# Changing an antibody Fv against a single-stranded DNA-binding protein

Target, a single-stranded DNA-binding protein from Micrococcales: MTNGVTITVVGWAATDPREVVGEGVPFTSFRVASTPRRYDARAGAWQDGRTEWFTVKAFRDTAVNVAGSVRKGDPVVVHGRLRTEEWDTESGPRTGLVVDAGAVGHDLSRGTAVFTRRTHATAEAPADTGAVTS

Starting Fv: VH: EVQLVESGGGLVKPGGSLKLSCAASGFTFSHALMSWVRQSPEKRLEWVADVDLQGDRTYYPDTLTGRFTISRDNAKNTLYLEMTSLRSEDTAMYYCASFYDARLYWGQGTLVTVSA VL: DIVMTQSPSSLAVSVGEKVTMSCRSSQSLSFPGKDLNVLAWFQQKPGQSPKMLIYWAKKRASGVPDRFTGSGSGTDFTLTISSVQAEDLAVYYCKQLFGSYTFGGGTKLEIK

The two are predicted to dock like this:
Amino acid sequence: MTNGVTITVVGWAATDPREVVGEGVPFTSFRVASTPRRYDARAGAWQDGRTEWFTVKAFRDTAVNVAGSVRKGDPVVVHGRLRTEEWDTESGPRTGLVVDAGAVGHDLSRGTAVFTRRTHATAEAPADTGAVTS
Amino acid sequence: EVQLVESGGGLVKPGGSLKLSCAASGFTFSHALMSWVRQSPEKRLEWVADVDLQGDRTYYPDTLTGRFTISRDNAKNTLYLEMTSLRSEDTAMYYCASFYDARLYWGQGTLVTVSA
Amino acid sequence: DIVMTQSPSSLAVSVGEKVTMSCRSSQSLSFPGKDLNVLAWFQQKPGQSPKMLIYWAKKRASGVPDRFTGSGSGTDFTLTISSVQAEDLAVYYCKQLFGSYTFGGGTKLEIK
């Protein structure tokens, strides 16, 4: 049993993913903004709560797929491990929320997406059995 | 300064087992994706295993699945490779590698020799 | 797994000569619909650990001299050294970065 926090964030990509980088390991990151809605009984209406900001990091195949699929402004769902990062600045230490993503997807409550399955073809021509959709 | 020091290599009989360790220092170990890579006496390089930052997911090539187990102990800043059912073709220099802050760091390696 | 095949296995050249070596994958390394190829080139000098030269098939890693150029796409990739220097004596490996990473067998570059 491993300590730590697992989180699911629903929000919007605030940046494009970085081009995939990393020496020997594919790596990308992008920012996500999440603004929950709250019912305000005094106003009798739903209102925006505080926007929370996350840096989403992805590795290996997830990084490649995110870099090729997610764009600034896209509605996203991110599931992964939450941690903090701290760094020093001239004005003192700053802390940010980081999600090390296990899964990233488009939030289809807000639109449509076209899914393309990654397939491994041999040197021979692949059989057309309907295993790949677009 | 990032430092990775492998240990636990040696001579082992075919069918035997061995557990390698990699002691890490000079960086936040729990923020790094960790790997084992081996190099045969013929200088062929082969990726052996990856483990994610917290040890939740492990990855292996199909040819090694079931024989090798990568694990990590973030409290001890240590990466492990448990090898079982060893064969002569597993003879190699085994390198610990760390992917940290978008950079790849390598240890100096530990030699595993599988011979009767 | 994706099989990576390098050629030639070795070559010897004089300082200042142009060197070209190839790497072929058993499957396309292109991301569908994108000009992204998940392939890296590594240099291993005698007695040293491997060092990345090129990633994304064509991008030079930090500190790598501009005489090193990666090219190609899909299944066929090339590393070119425009004017070989004595310090380029090494074994050069290609590596695909999809899922189950695999290396090519290497090309040994010797200086005459």
């Amino acid at each position: 049993m491993t300590n730590g926090v697992t989180i699911t964030v629903v929000g919007w990509a605030a940046t494009d993913p970085r081009e995939v980088v990393g020496e020997g390991v594919p790596f990308t990151s992008f920012r996500v903004a999440s603004t929950p809605r709250r019912y305000d009984a005094r106003a009798g209406a739903w209102q925006d709560g505080r926007t929370e900001w996350f840096t989403v990091k992805a590795f290996r195949d997830t990084a490649v797929n995110v870099a090729g699929s997610v764009r600034k402004g896209d509605p996203v769902v991110v599931h992964g491990r939450l941690r903090t990062e701290e760094w020093d600045t001239e004005s003192g230490p700053r802390t940010g929320l980081v999600v090390d993503a296990g899964a990233v997807g488009h939030d289809l409550s807000r639109g449509t997406a076209v899914f393309t399955r990654r397939t491994h073809a041999t040197a021979e021509a692949p059989a057309d059995t309907g295993a790949v959709t677009s | 300064e990032v430092q990775l020091v492998e240990s636990g290599g040696g001579l082992v009989k075919p069918g035997g087992s061995l557990k390698l360790s990699c002691a890490a220092s000079g960086f936040t170990f729990s923020h790094a994706l960790m790997s084992w890579v081996r190099q045969s006496p013929e200088k062929r390089l082969e990726w052996v295993a990856d483990v994610d930052l917290q040890g939740d997911r492990t990855y292996y090539p199909d040819t090694l699945t079931g024989r090798f187990t990568i694990s990590r102990d973030n409290a001890k800043n240590t990466l492990y490779l448990e090898m079982t059912s060893l064969r002569s073709e597993d003879t190699a220099m085994y390198y610990c590698a760390s992917f940290y802050d978008a950079r790849l760091y390598w240890g100096q390696g530990t030699l595993v020799t599988v011979s009767a | 797994d994706i099989v990576m095949t390098q050629s030639p296995s070795s070559l010897a050249v004089s300082v200042g000569e142009k060197v070209t070596m190839s790497c072929r994958s058993s499957q396309s390394l292109s991301f569908p619909g994108k000009d992204l190829n998940v392939l890296a080139w590594f240099q291993q000098k005698p007695g040293q650990s491997p060092k990345m030269l090129i990633y994304w098939a064509k991008k030079r890693a930090s500190g790598v001299p501009d005489r090193f150029t990666g090219s190609g796409s899909g299944t066929d990739f090339t590393l070119t050294i425009s004017s070989v220097q004595a310090e380029d004596l090494a074994v050069y490996y290609c590596k695909q970065l999809f899922g189950s990473y695999t290396f090519g067998g290497g090309t040994k570059l010797e200086i005459k």

Numbering runs sequentially along each chain. Binder residues carry VH or VL, and all others belong to the target. Every structure and binding effect described here is a computational prediction, with nothing measured.

The site includes the target's V20–F27 stretch, F59 and R60, a helix around V64, strand residues R81 and R83, and a loop around R118. Each step is compared with the reference, the best design so far, which is initially the starting Fv.

## Step 1: VH H31E, VH D50E, VL F31V

VH H31 hydrogen-bonds to R83, VH D50 forms a salt bridge with R60, and VL F31 lies against V64, N65 and G68. The variant ranks lower.

VH E50 keeps the bridge. VH E31 pairs with R83 but sits near the like-charged E85, and VL V31 reaches only V64. Repulsion and reduced helix coverage may both contribute.

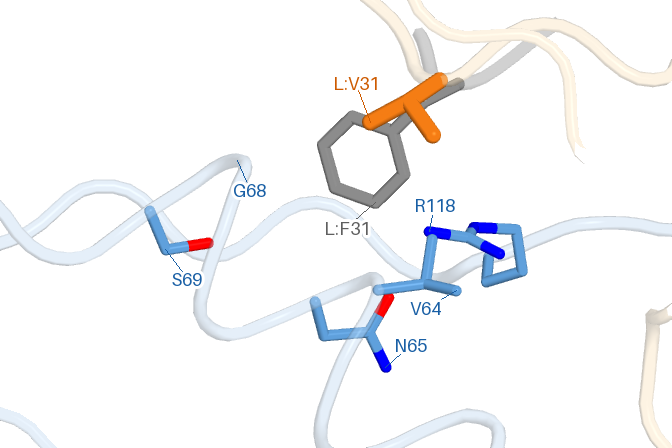
VL F31V near V64, N65 and G68, with the old side chain gray, the new one orange and target residues blue. In every panel, a dashed line is a polar contact in that particular model; the text goes by what most predictions agree on, which may be fewer bonds.

## Step 2: VH D50E, VH A102F, VL Q27N

VH D50 pairs with R60, VH A102 makes a backbone hydrogen bond with E23, and VL Q27 touches A121. The result is far inferior by the score.

The R60 bridge survives. VH F102 meets F27 but loses the backbone bond, and the shorter VL N27 has no stable partner. The added ring apparently cannot offset these losses.

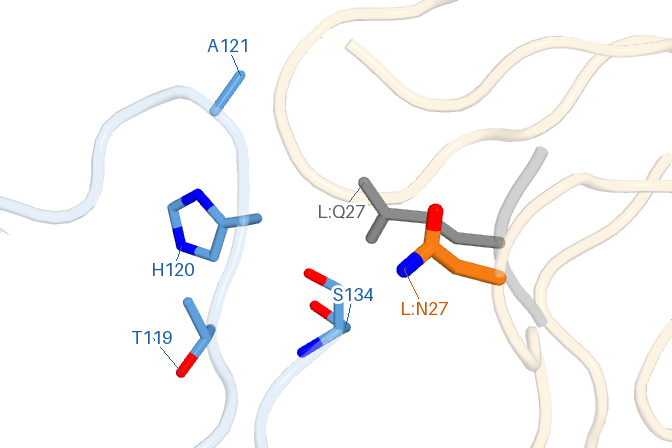
VL Q27N beside T119, H120 and A121.

## Step 3: VH H31E, VH R103G, VL Y101F

VH H31 bonds to R83, VH R103 rests against E23, and VL Y101 against P26. This design ranks much lower.

No reliable pose emerges, so contacts cannot explain the result. Glycine may loosen CDR-H3, but that is conjecture.

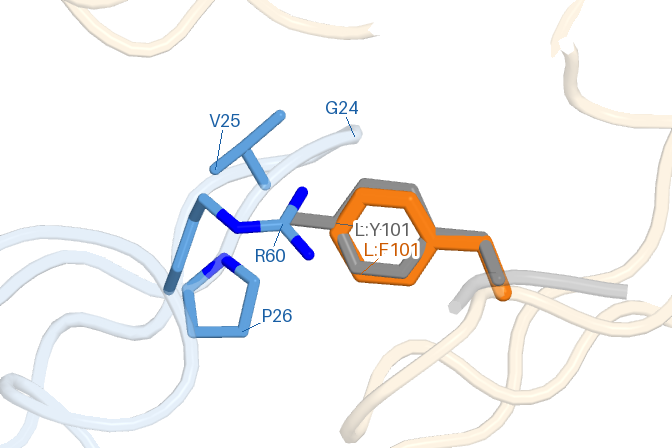
VL Y101F with G24, V25, P26 and R60.

## Step 4: VH F99V, VH R103K, VL F98L

VH F99 contacts G22, E23, V25, F27 and F59. VH R103 touches E23, and VL F98 touches R118. By the score, the variant is inferior.

The pose moves. VH V99 retains only V25 and F59, VH K103 leaves the target, and VH A102 loses its E23 bond, though VL L98 gains a backbone bond to R118. Valine is probably too small for this central position.

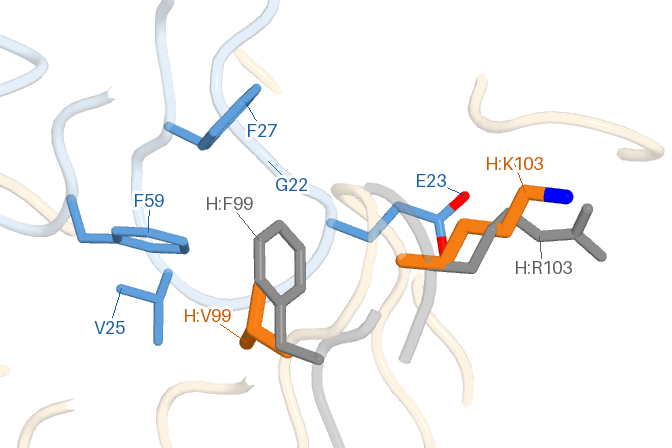
VH F99V and VH R103K near E23, V25, F27 and F59.

## Step 5: VH A102L, VL Y55W, VL F98H

VH A102 bonds to the E23 backbone, framework residue VL Y55 touches V21, and VL F98 lies against R118. The combination ranks higher and becomes the reference.

VH L102 keeps the backbone bond and adds nonpolar contact with V21 and F27. VL W55 spreads across V21, G22 and E23, while VL H98 hydrogen-bonds to R118 and H120. Each extends its predecessor's contacts, so any of them could account for the gain.

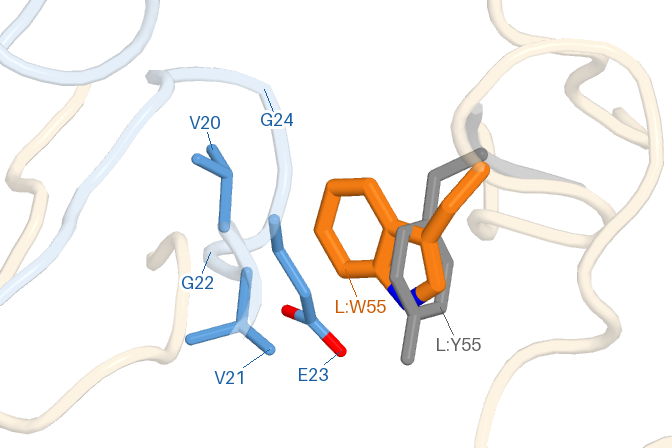
VL Y55W alongside V21, G22 and E23.

## Step 6: VH L33M, VH F99L, VH R103K

VH L33 sits against V25, F59 and R60, VH F99 spans the G22–F27 stretch and F59, and VH R103 touches E23. The design falls far lower in rank.

VH M33 keeps the same partners, but VH L99 holds only F27 and F59, and VH K103 disengages. The Fv shifts, and CDR-H2 loses R81. As in step 4, shrinking VH 99 while changing VH 103 seems to unsettle the fit.

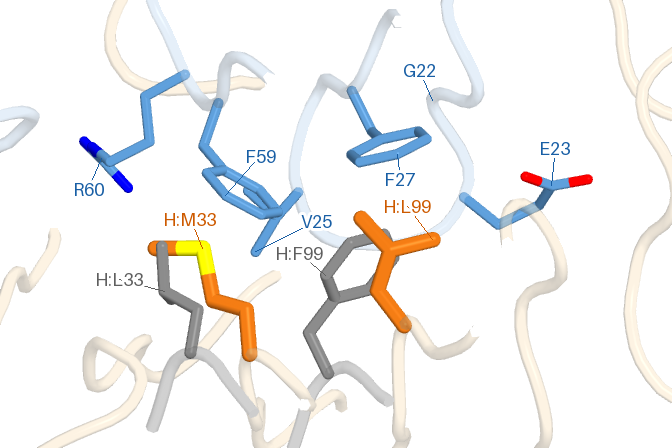
VH F99L and VH L33M near V25, F27, F59 and R60.

## Step 7: VH Y59E, VL V38Q, VL Y101E

VH Y59 lies against R60, VL V38 touches V64, and VL Y101 grazes G24, P26 and R60. The score places this variant far below the reference.

VL E101 forms a salt bridge with R60, and VL Q38 adds a bond to R118. However, VH E59 makes no lasting contact, and VL G99 loses its backbone bond to R60. Since VH D50 already offers R60 a negative charge, more acid may be a poor trade for aromatic surface.

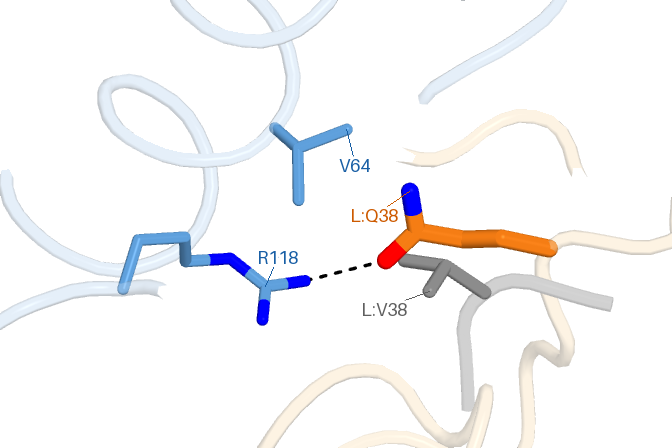
VL V38Q with V64 and R118.

## Step 8: VH F99R, VL V38L, VL W55Y

VH F99 covers G22, E23, V25, F27 and F59, VL V38 touches V64, and VL W55 covers V21 through E23. The variant is superior by the score and replaces the reference.

VH R99 packs against V20, F27 and F59 and hydrogen-bonds to the backbone of E23 and V25. Arginine plausibly suits this spot because its long stem can meet rings while its tip bonds to carbonyls. VL L38 stays on V64, and the restored VL Y55 only brushes V21.

In the shifted pose, VH D101 gains F27 and a salt bridge with K57, and VH L102 reaches R18, while VH D56 loses R81. No single change can be credited.

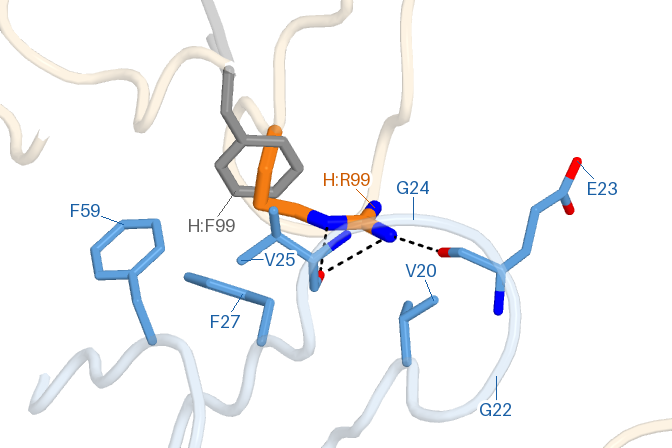
VH F99R among V20, E23, V25, F27 and F59.

## Step 9: VH Y59Q, VL Q27V, VL W56Y

VH Y59 contacts R60, VL Q27 contacts A121, and VL W56 bonds to E19 and touches V21. These changes rank much lower.

VH Q59 stays on R60, but VL V27 loses A121. VL Y56 trades the E19 bond for one to the V20 backbone, and both VH R99 and VH L102 lose V20. The looser fit there may matter, though the contacts only partly explain so large a drop.

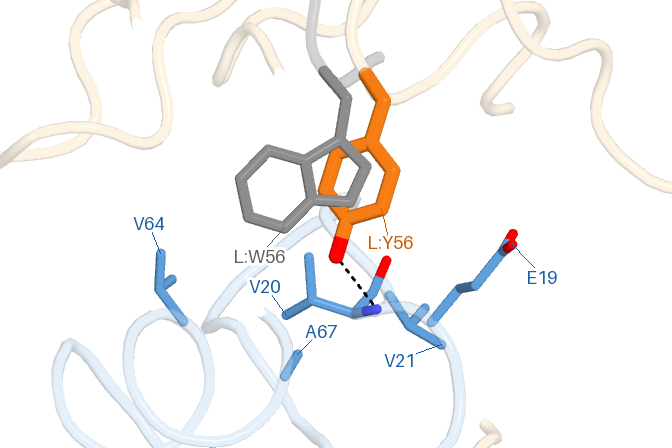
VL W56Y near E19, V20 and V21.

## Step 10: VH H31E, VH R99W, VH L102W

VH H31 bonds to R83, VH R99 to the E23 and V25 backbone, and VH L102 touches R18, V20 and F27. The outcome is greatly inferior by the score.

VH W99 keeps F27 and F59 without the backbone bonds, and VH W102 swaps V20 for V21. VH D101 loses K57, and VH E31 again pairs with R83 close to E85. Bulk seems a poor substitute for the polar network.

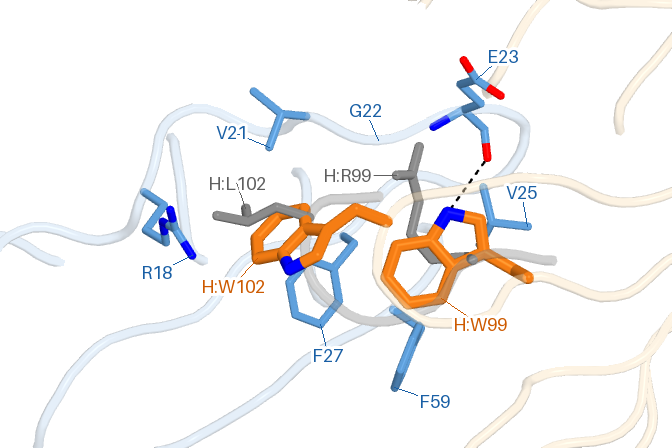
VH R99W and VH L102W with R18, V21, F27 and F59.

## Step 11: VH L33T, VL K34E, VL Y101F

VH L33 contacts V25, F59 and R60. VL K34 bonds to the G68 backbone near the like-charged R71, and VL Y101 touches P26 and now bonds to R60. The variant ranks far lower.

Its pose is too uncertain to read. Glutamate could complement R71, but its charged side chain cannot donate lysine's hydrogen bond, and phenylalanine lacks tyrosine's hydroxyl.

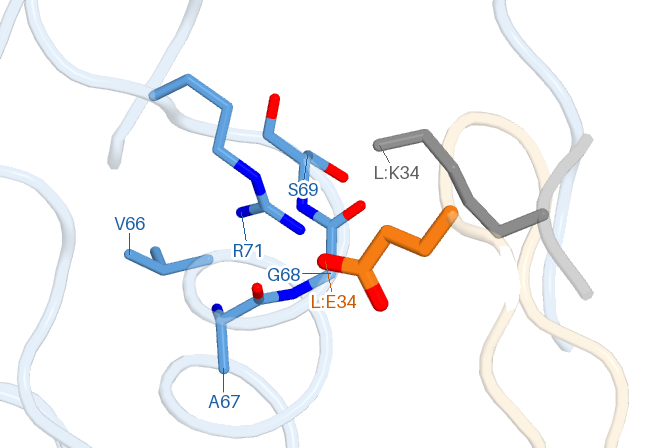
VL K34E near G68 and R71, with the variant overlaid on the reference pose.

## Step 12: VH D101L, VL Q27F, VL F31R

VH D101 pairs with K57 and touches F27, close to the acidic E85. VL Q27 meets A121, and VL F31 covers V64, N65, G68 and R118. By the score, this set is far inferior.

The pose moves, VH L101 finds no partner, and VH R99 loses V20, F27 and its E23 bond. VL F27 keeps A121, while VL R31 bonds to N65 but brings positive charge near R118. The lost bridge and new repulsion are plausible costs.

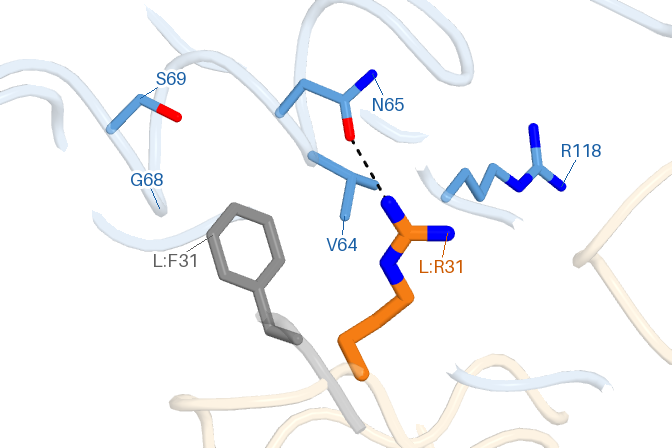
VL F31R beside V64, N65 and R118.

## Step 13: VH D101Y, VL Q27M, VL P32H

VH D101 contacts K57 and F27, VL Q27 contacts A121, and VL P32 rests on T116 and R118. The design ranks well below the reference.

VH Y101 touches both old partners but cannot form a salt bridge. VL M27 loses A121, and VL H32 only skims G68 and S69. Giving up both the charge pair and proline's packing likely hurts.

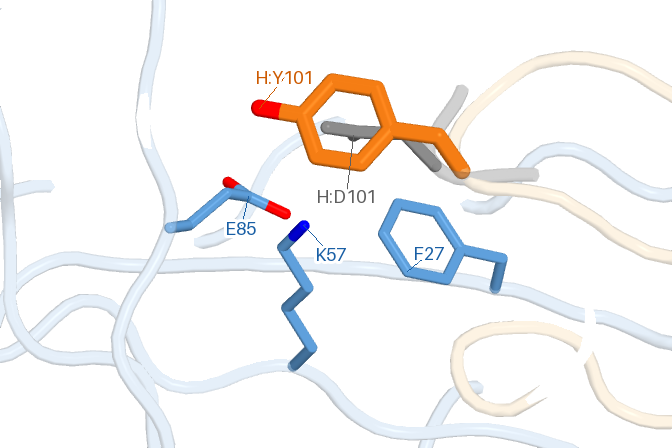
VH D101Y with F27, K57 and E85.

## Step 14: VH L33M, VH D101M, VL F31N

VH L33 touches V25, F59 and R60, VH D101 bridges to K57, and VL F31 covers the helix and R118. A much lower rank follows.

VH M33 again preserves its contacts. VH M101 touches only E85, VL N31 comes off the target, and neighboring VL K34 loses its G68 bond. This suggests the phenyl ring helps seat CDR-L1, although the missing bridge may count too.

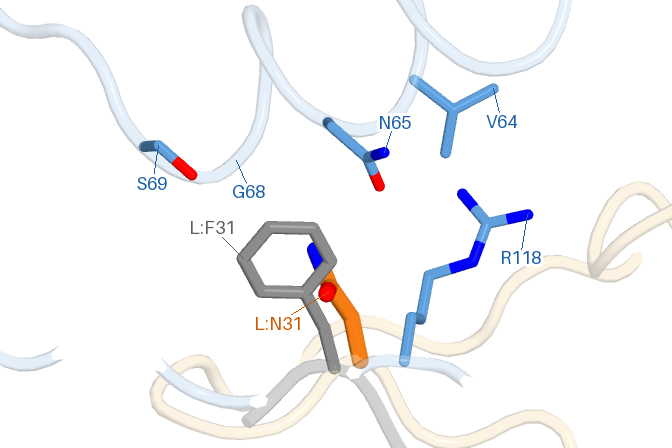
VL F31N near V64, N65, G68 and R118.

## Step 15: VH D101G, VL F31S, VL P32V

VH D101 pairs with K57, VL F31 lies on the helix, and VL P32 meets T116 and R118. The variant is inferior by the score.

In a shifted pose, VH G101 and VL V32 have no persistent contacts, and VL S31 just grazes R118. These losses fit the lower rank but do not explain why the drop is milder than in steps 12 to 14.

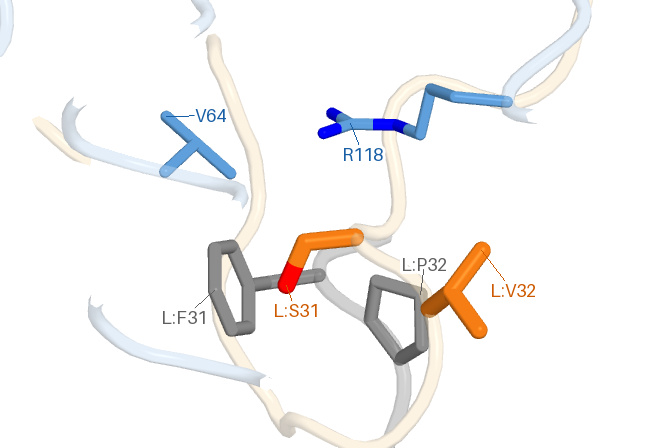
VL F31S and VL P32V near V64 and R118, with the reference overlaid on the variant's pose.

## Step 16: VH D56G, VL F31D, VL Y101F

VH D56 has no stable contact in the reference, VL F31 covers the helix and R118, and VL Y101 engages P26 and R60. This combination ranks far lower.

No dependable pose is predicted, as in both earlier variants containing VL Y101F. The hydroxyl may therefore matter, though it is never removed alone.

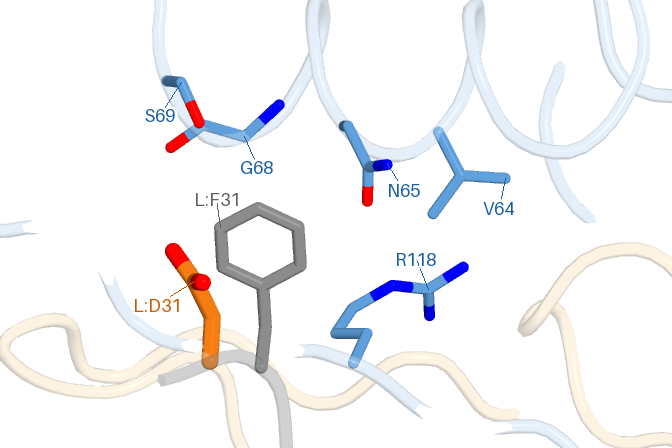
VL F31D near V64, N65 and R118, with the variant overlaid on the reference pose.

## Step 17: VH L33Y, VH D50E, VH R99F

VH L33 touches V25, F59 and R60, VH D50 pairs with R60, and VH R99 bonds to the E23 and V25 backbone. The score rates the variant inferior.

VH Y33 and VH E50 keep their partners. VH F99 packs broadly but lacks arginine's hydrogen bonds. The pose shifts, restoring the R81 bridge while losing the K57 bridge, which is consistent with VH R99 supporting the reference arrangement.

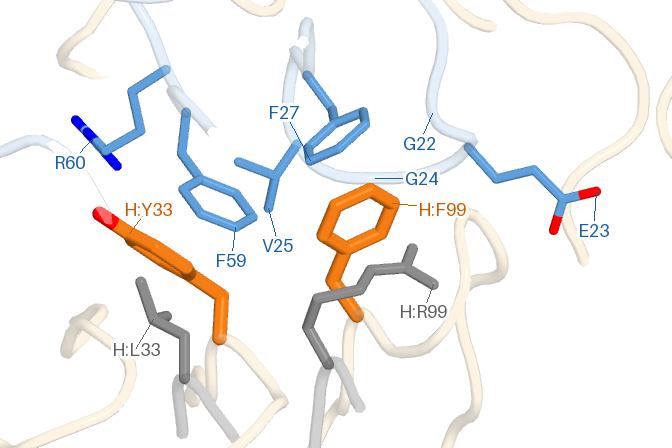
VH R99F and VH L33Y near V25, F27, F59 and R60, with the reference overlaid on the variant's pose.

## The resulting design

The step 8 design is the best overall: VH: EVQLVESGGGLVKPGGSLKLSCAASGFTFSHALMSWVRQSPEKRLEWVADVDLQGDRTYYPDTLTGRFTISRDNAKNTLYLEMTSLRSEDTAMYYCASRYDLRLYWGQGTLVTVSA VL: DIVMTQSPSSLAVSVGEKVTMSCRSSQSLSFPGKDLNLLAWFQQKPGQSPKMLIYWAKKRASGVPDRFTGSGSGTDFTLTISSVQAEDLAVYYCKQLHGSYTFGGGTKLEIK

It carries VH F99R, VH A102L, VL V38L and VL F98H, ranks higher than the start, and has a confidently predicted interface.

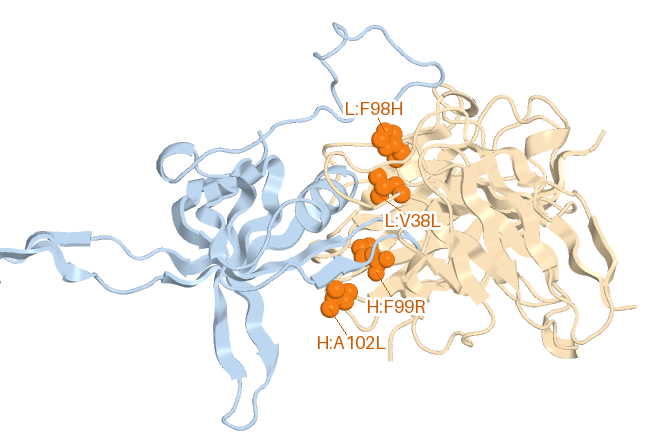
The final complex, with the target pale blue, the binder pale orange and side chains that differ from the start as orange spheres.

## What the predictions favor

Because changes always come in groups, these preferences are inferences. At the center, the predictions favor arginine at VH 99, packing on F27 and F59 while bonding to the target's loop backbone. They also favor leucine at VH 102 against V20 and F27, and aspartate at VH 101 opposite K57. Around R60, they favor nonpolar VH L33, acidic VH D50, and tyrosines at VH 59 and VL 101.

On the helix side, the preferred design has aromatic VL F31 and aliphatic VL L38 against V64, with VL P32 on R118. VL H98 bonds to the nearby loop. VH H31, VL W56 and VL Q27 supply outer contacts with R83, E19 and A121.

The predictions discourage smaller aliphatic residues at VH 99, large rings at VH 102, neutral residues at VH 101, and loss of the VL F31 ring or VL Y101 hydroxyl. Adding an acid merely because a target arginine is nearby also looks unpromising: the variants that gain a salt bridge this way all rank lower.